# Replacements in a minibinder against a glutathione-specific gamma-glutamylcyclotransferase

The target was this enzyme sequence from Alphaproteobacteria, possibly a single domain: MSERFEITRATLMDDRISPPMQKAVDQGLVTPTPEDERERNRQDHLRRHPRSEDLHVFGFGSLMWNPAFEVAGSHPALVRGWRRRFNLWLSIGRGTPDFPGLSLGLEPGGSVRGLALRISAARIDSETRLLWRREMFAGAYRPIWVMADLGDRVVPAASFAINRAYERYAADIPLAVQARHIALAEGPLGPCIDYLENTVRILNAIGQTSGAMHTLLDAARQFR

The starting design was a 63-residue minibinder: MEEYLERASKYLTKEELEKIKEALENKGEDESPEDVFYTAMNELFDDIEKLRKVAYDLAKMRR

Folding the sequences together gives this model.
Amino acid sequence: MSERFEITRATLMDDRISPPMQKAVDQGLVTPTPEDERERNRQDHLRRHPRSEDLHVFGFGSLMWNPAFEVAGSHPALVRGWRRRFNLWLSIGRGTPDFPGLSLGLEPGGSVRGLALRISAARIDSETRLLWRREMFAGAYRPIWVMADLGDRVVPAASFAINRAYERYAADIPLAVQARHIALAEGPLGPCIDYLENTVRILNAIGQTSGAMHTLLDAARQFR
Amino acid sequence: MEEYLERASKYLTKEELEKIKEALENKGEDESPEDVFYTAMNELFDDIEKLRKVAYDLAKMRR
């Protein structure tokens, strides 16, 4: 009964909506942004980035462990003035309408560690099309530019902030509620807890071995 | 923080700079001044060229 799929470069290159996602669209659970509108958004956001220069993308969640586009290199990065929150309910993907999962979004304030993912200049057009198909499928996010501190230098990076007007946006979800839904929700992309576990794995690898994501993971594991 | 403001002022209008100064004056005790500076500046950015210029100039402070 439950349909499964993966987000990979190959599946993003396939310009068809996956069967589980098409079912969600048919049921009114998500309203896809028209392709021409998404493409205009992409072109507008990248308008002033010189095509002869590599592009950095700042990943703070699933892009860190599953970018699904060709990455020419990656580097640990600190972004100030933005923070990572579980502030998006997922009725699809890693949850269901009856028991939603959660996804990460950036919101103003604080700071966040993640990865600066580099796209070679020659591949910017092809790989950002895949990135927008993934992140800008519906209205949950808006594209932003951030200053990514790599330690020895600071680079501008494209990234995505939560759209606070989105119907499934939720501010200030209590820790116990986050933990319960992360621990127990599952959808076509798999268990929601895998998302948090993979995120924490990358944070550990880049030297952030404690913090809010680690505390949340410990709490989520208590429900299992 | 004075150095951050001096460097950013080259790329911002007087009104934009005053918004950043106001945010810094109103920061909470537990907030990092750098995080408050960037939060306020991020509200001003919809222009990658301003972001790039400010970022490169601030990077010189790191030596």

The site centred on target strands carrying Arg80, Trp82, Trp145 and Met147. On the binder's third helix, Glu34 and Asp35 formed salt bridges with target Arg80, while Tyr38 lay against that arginine and target Met147. On its fourth helix, Ile48 and Leu51 met target Trp145, and Arg62 paired with target Asp149.

None of these binders was made or assayed; all structures and binding effects are predictions. Each mutant was built on, and compared with, the best design so far, called the incumbent.

## N42M, E49W and R62Y

With N42M, E49W and R62Y, computed binding fell sharply. The binder's Asn42 had rested on target Trp82, and its Glu49 on target Arg48. Tyrosine at 62 lacked the charge that had paired with target Asp149, a possible cost, but the mutant's placement was too uncertain to reveal new contacts.

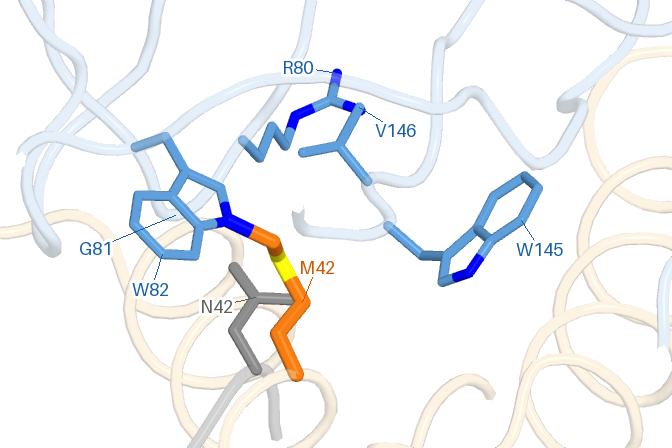
N42M near target Trp82 and Trp145, with the old side chain gray, the new one orange and target residues blue. Each close-up shows one of several predicted models, with close polar atoms joined by dashes; some don't hold up in repeat predictions, and the text doesn't count them.

## D35E, T39G, N42S and R52K

The mutant carrying D35E, T39G, N42S and R52K came out behind in the prediction. The binder shifted, and Glu35 hydrogen-bonded to target Ser111 instead of pairing with target Arg80. Glycine at 39 lost threonine's contact with target Gly109 and may have loosened the helix. New bonds, from binder Ser42 to target Trp82 and binder Lys52 to target Glu53, apparently did not compensate.

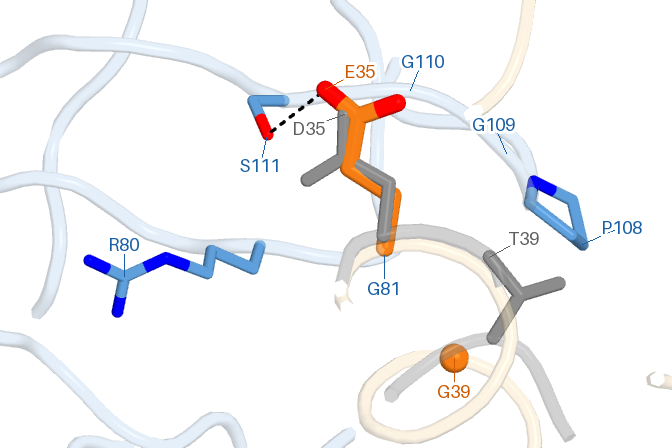
D35E and T39G with target Arg80, Gly109, Gly110 and Ser111.

## F45W, R52E and Y56W

Computed binding went down with F45W, R52E and Y56W. The binder's Phe45 and Tyr56 had made no lasting target contact, and its Arg52 had only grazed target Pro156. No reliable complex emerged, so the contacts left the decline unexplained.

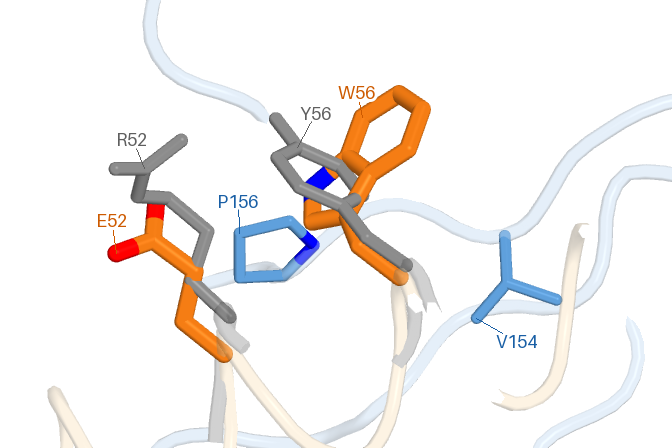
R52E and Y56W, overlaid on the incumbent's pose, near target Val154 and Pro156.

## M41L and Y56M

M41L with Y56M left computed binding about level, and the starting design remained the incumbent. On the binder's third helix, the shorter leucine lost methionine's contact with target Met147, while the new Met56 merely brushed target Val154. Binder Leu51 also left target Trp145. Either these contacts mattered little or the effects cancelled.

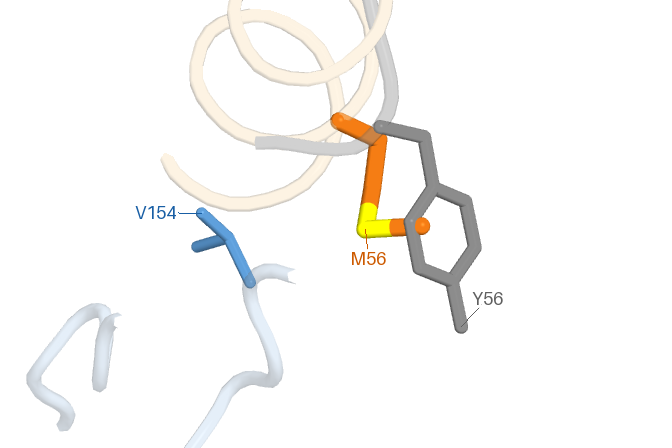
Y56M beside target Val154.

## T39Y and I48H

T39Y and I48H put the mutant behind in the prediction. The binder's bulky Tyr39 only skimmed target Gly81 and Gly109, and its more polar His48 lay against target Ile144 instead of Trp145. Binder Leu51 also lost that tryptophan, and Arg62 lost its hydrogen bond to the target's Gly151 backbone. Poorer packing at several points may explain the decline.

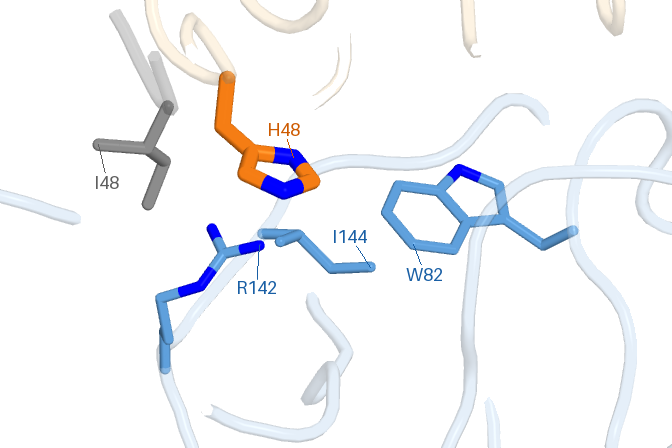
I48H near target Trp82, Arg142 and Ile144, with the old binder overlaid on the new pose.

## E34R, Y38M and F45Y

A steep drop in computed binding followed E34R, Y38M and F45Y. The binder's Glu34 had paired with target Arg80, so arginine there probably turned attraction into repulsion. Methionine at 38 also removed the ring that had lain against target Arg80 and Met147. Without a dependable pose, both explanations remained tentative.

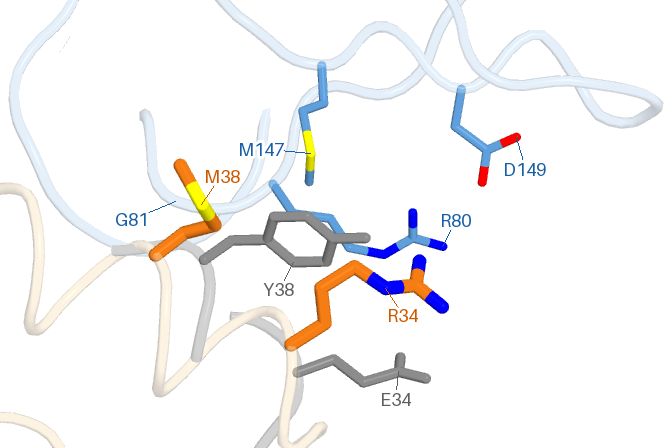
Y38M and E34R near target Arg80, Met147 and Asp149.

## E34R, N42D and L51E

E34R, N42D and L51E came out far behind in the prediction, with no settled pose. Besides reversing the charge facing target Arg80, they put acids where the binder had met target Trp82, Trp145 and Met147. Burying a carboxylate against such side chains usually costs hydration with little in return.

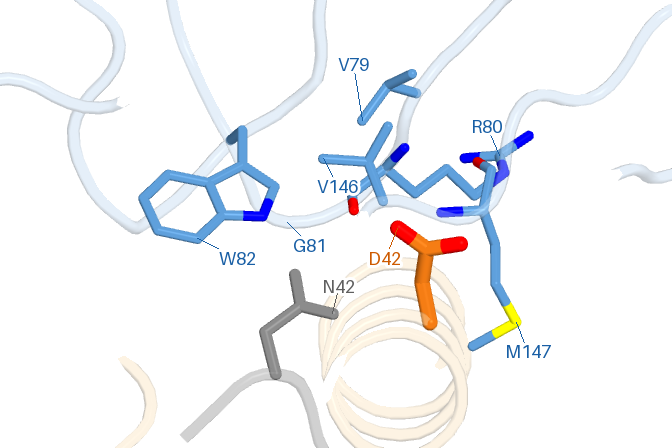
N42D, overlaid on the incumbent's pose, near target Arg80 and Trp82.

## E31W, M41L and I48P

For E31W, M41L and I48P, computed binding went down. The binder's loop residue Glu31 had lacked a stable partner, while its Met41 and Ile48 had touched target Met147 and Trp145, respectively. The mutant could not be placed reliably, and no single replacement could be blamed.

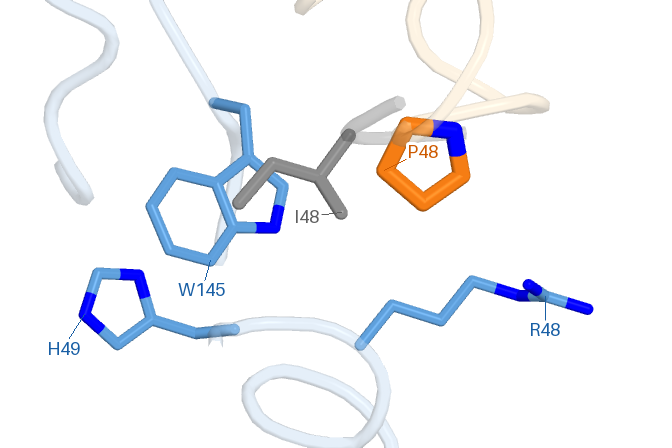
I48P, overlaid on the incumbent's pose, near target Arg48, His49 and Trp145.

## Y38L, I48K, E49S and L51V

Y38L, I48K, E49S and L51V together finished far behind in the prediction. The binder's side chains at 38 and 51, both previously against target Met147, became smaller, and a charged lysine replaced the isoleucine beside target Trp145. Lost hydrophobic coverage was a plausible cause, though no trustworthy pose supported it.

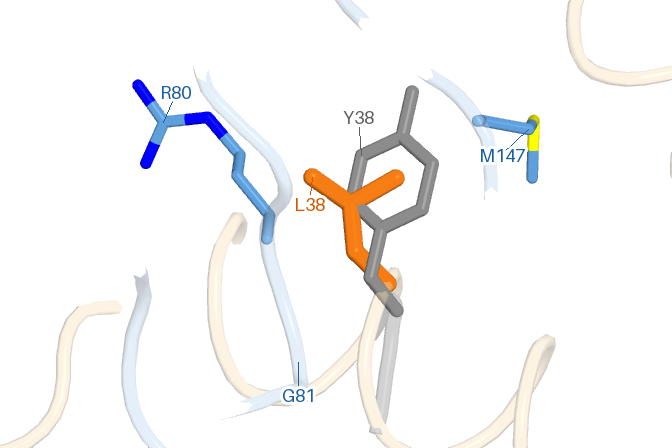
Y38L, overlaid on the incumbent's pose, near target Arg80 and Met147.

## L5F, N42S and I48P

With L5F, N42S and I48P, computed binding went up, and this mutant became the incumbent. The binder shifted, letting its small Ser42 hydrogen-bond to target Trp82 and the backbone of target Trp145. Its Pro48 nestled among target Arg48, His49, Trp145 and Pro156; proline's rigid ring often suits the beginning of a helix. Binder Phe5 made no lasting target contact.

The binder's Asp35 and Thr39 gained hydrogen bonds to the target backbone at Gly110 and Gly81, respectively, although its Arg62 lost the salt bridge to target Asp149. Both N42S and I48P had appeared in losing mutants, so any benefit seemed to depend on the accompanying replacements.

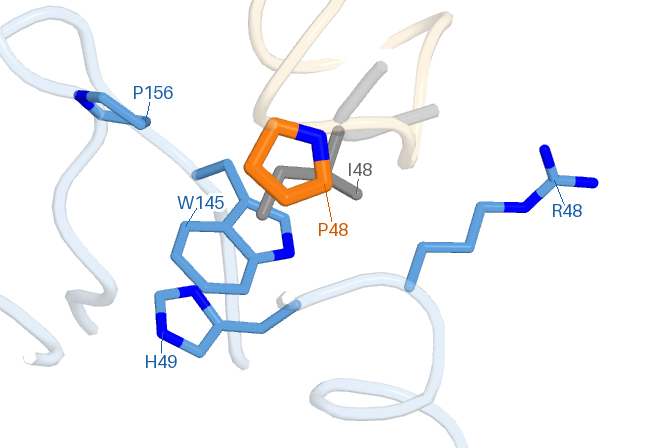
I48P with target Arg48, His49, Trp145 and Pro156.

## Y38S, M41L, S42N and L51F

The new incumbent's Y38S, M41L, S42N and L51F mutant came out behind in the prediction. Binder positions 38, 41 and 51 all lost target Met147, although Phe51 lay against target Trp145 and Val146. In a shifted pose, binder Asn42 traded serine's hydrogen bonds for one to the target's Arg80 backbone. Both the lost packing and the rearranged bonding probably contributed.

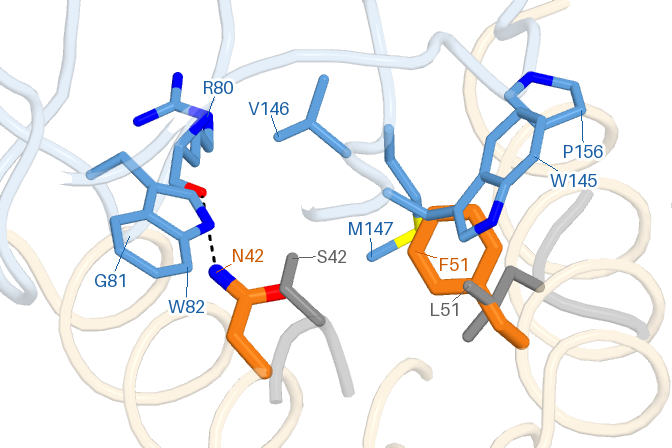
S42N and L51F with target Arg80, Trp82, Trp145 and Met147.

## D47Q, A55F and Y56V

D47Q, A55F and Y56V lowered computed binding. The binder's neutral Gln47 still touched target Arg48 but lost aspartate's salt bridge, and its Val56 only brushed target Val154. Binder Phe55 met target Met147 and Val154 as alanine had, yet binder Tyr38 and Met41 came away from Met147, suggesting that the larger ring crowded the interface.

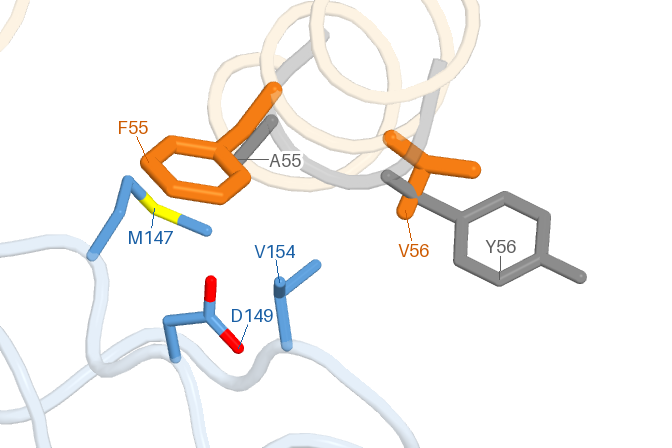
A55F and Y56V near target Met147 and Val154.

## E49R, L51K, R52K and R62K

Computed binding plunged with E49R, L51K, R52K and R62K. The binder's Lys51 hydrogen-bonded to the target's Trp145 backbone but gave up target Met147, bringing charge to a largely nonpolar patch. Its Lys52 lacked arginine's salt bridge to target Glu53, and its Ser42 lost the backbone bond to target Trp145. These losses apparently outweighed relief of like-charge pairings at binder positions 49 and 62.

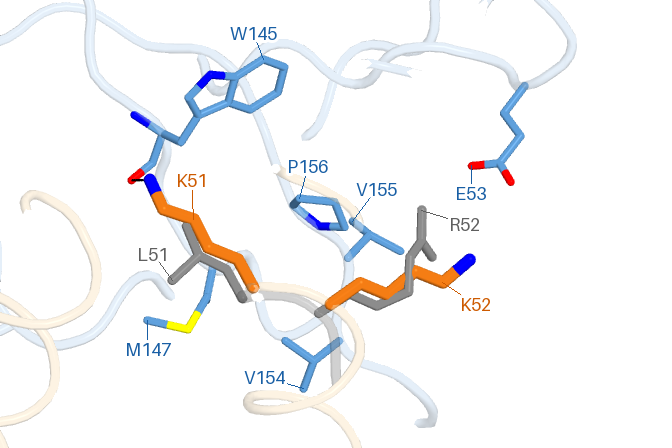
L51K and R52K near target Glu53, Trp145, Met147 and Pro156.

## K27Q, D35E, E49M and A55G

K27Q, D35E, E49M and A55G came out ahead in the prediction and were carried into a new incumbent. The binder's Met49 kept the contact with target Pro50 while removing a negative charge near target Glu53. Its Gly55 scarcely reached target Met147, but neighbouring binder Val54 now met that residue. Binder Glu35 preserved aspartate's contacts with target Gly110, and Gln27 had no stable partner. Reduced repulsion was a plausible explanation, though no replacement was tested alone.

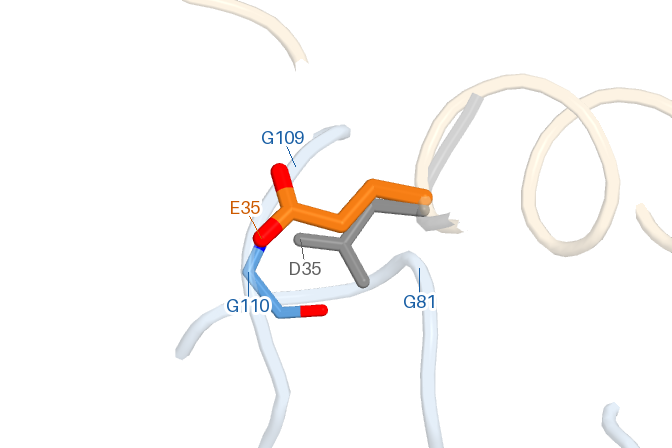
D35E with target Gly81, Gly109 and Gly110.

## G28P and E31D

G28P with E31D raised computed binding, and the mutant took over as incumbent. Where the binder's Glu31 had found no steady partner, the shorter Asp31 formed a salt bridge with target Arg83, lay against target Gly109 and hydrogen-bonded to the target's Gly110 backbone. Binder Glu35 switched its hydrogen bond to target Ser111, while binder Met41 left target Met147. Binder Pro28 made no lasting contact but may have stiffened the loop, so the credit belonged to the pair.

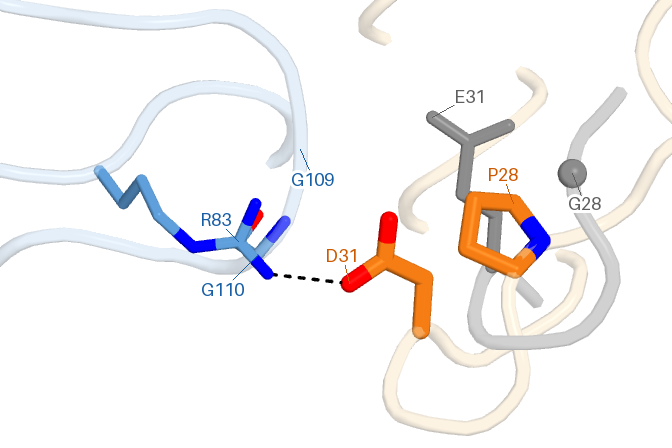
E31D and G28P with target Arg83, Gly109 and Gly110.

## E34T and P48K

E34T and P48K left the mutant far behind in the prediction. Threonine could not reproduce the binder's salt bridge to target Arg80, and a flexible, positive lysine replaced the proline beside target Arg48 and Trp145. Either could have been costly, but the complex was too uncertain to tell.

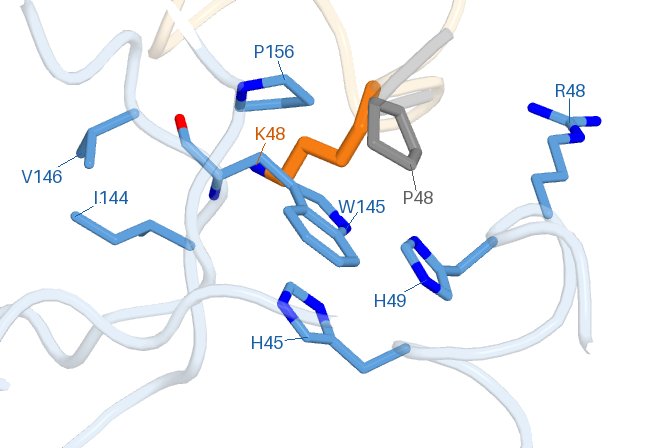
P48K, overlaid on the incumbent's pose, near target Arg48, His49, Trp145 and Pro156.

## D31G, E35D and L51E

Computed binding dropped steeply under D31G, E35D and L51E. The binder's Gly31 lost all of aspartate's contacts, and its Asp35 kept the bond to target Ser111 but left target Gly110. Binder Glu51 hardly reached target Trp145, where leucine had also covered Val146 and Met147. Binder Glu34 came away from target Arg80 too, suggesting that polar and hydrophobic anchors weakened together.

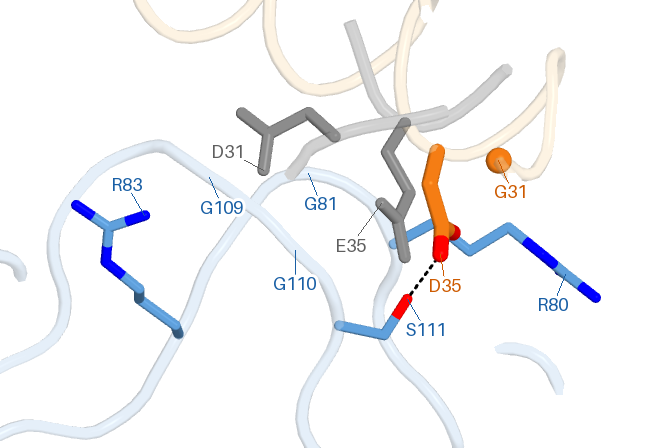
E35D and D31G near target Arg80, Arg83, Gly110 and Ser111.

## D31Y, D46E, D47Q and P48F

The mutant with D31Y, D46E, D47Q and P48F came out far behind in the prediction. Tyrosine removed the binder's charge facing target Arg83, and phenylalanine may have been too large for proline's niche beside target Trp145. The other replacements altered binder loop residues that had met target Arg47 and Arg48. No credible pose was available to separate these effects.

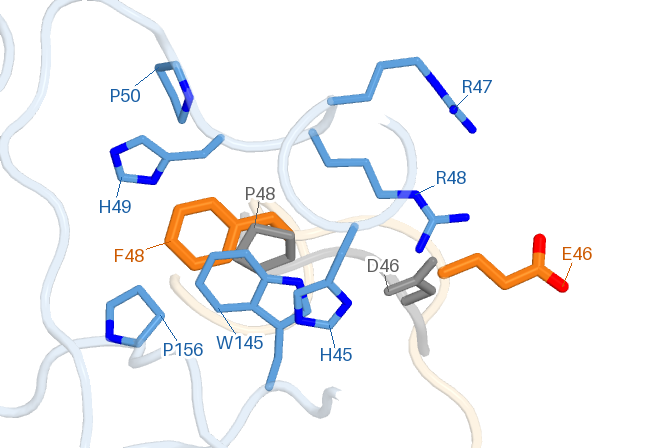
P48F and D46E, overlaid on the incumbent's pose, near target Arg47, Arg48 and Trp145.

## What the target wants from a binder

The best design carried L5F, K27Q, G28P, E31D, D35E, N42S, I48P, E49M and A55G. It came out far ahead of the start in the prediction, with a confidently modelled interface.

Its sequence was: MEEYFERASKYLTKEELEKIKEALENQPEDDSPEEVFYTAMSELFDDPMKLRKVGYDLAKMRR

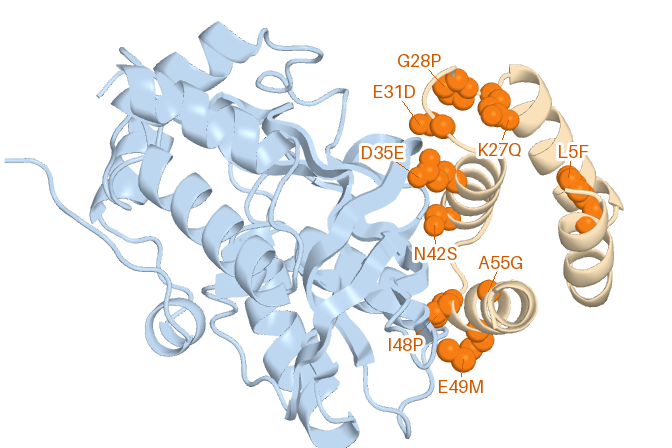
The final complex, with the target pale blue, the binder pale orange and side chains that differ from the start as orange spheres.

The predictions favored acids facing the target's arginines: binder Asp31 at Arg83, Glu34 at Arg80, Glu43 at Arg142 and Asp46 at Arg47. Conversely, binder Arg52 paired with target Glu53. Small polar residues suited the target's backbone, with binder Thr39 bonding to Gly81 and Ser42 to Trp145.

The modelled hydrophobic centre relied on binder Tyr38 against target Arg80 and Met147, Leu51 across target Trp145, Val146 and Met147, and a compact Pro48 between target His49, Trp145 and Pro156. Uncharged binder Met49 suited the surface near target Pro50 and Glu53.

The predictions disfavored mutants that removed the acid at binder position 31 or 34, shrank Tyr38, put charge at 48 or 51, or added bulk at 55. Because replacements always came in groups, these preferences were inferred from combinations.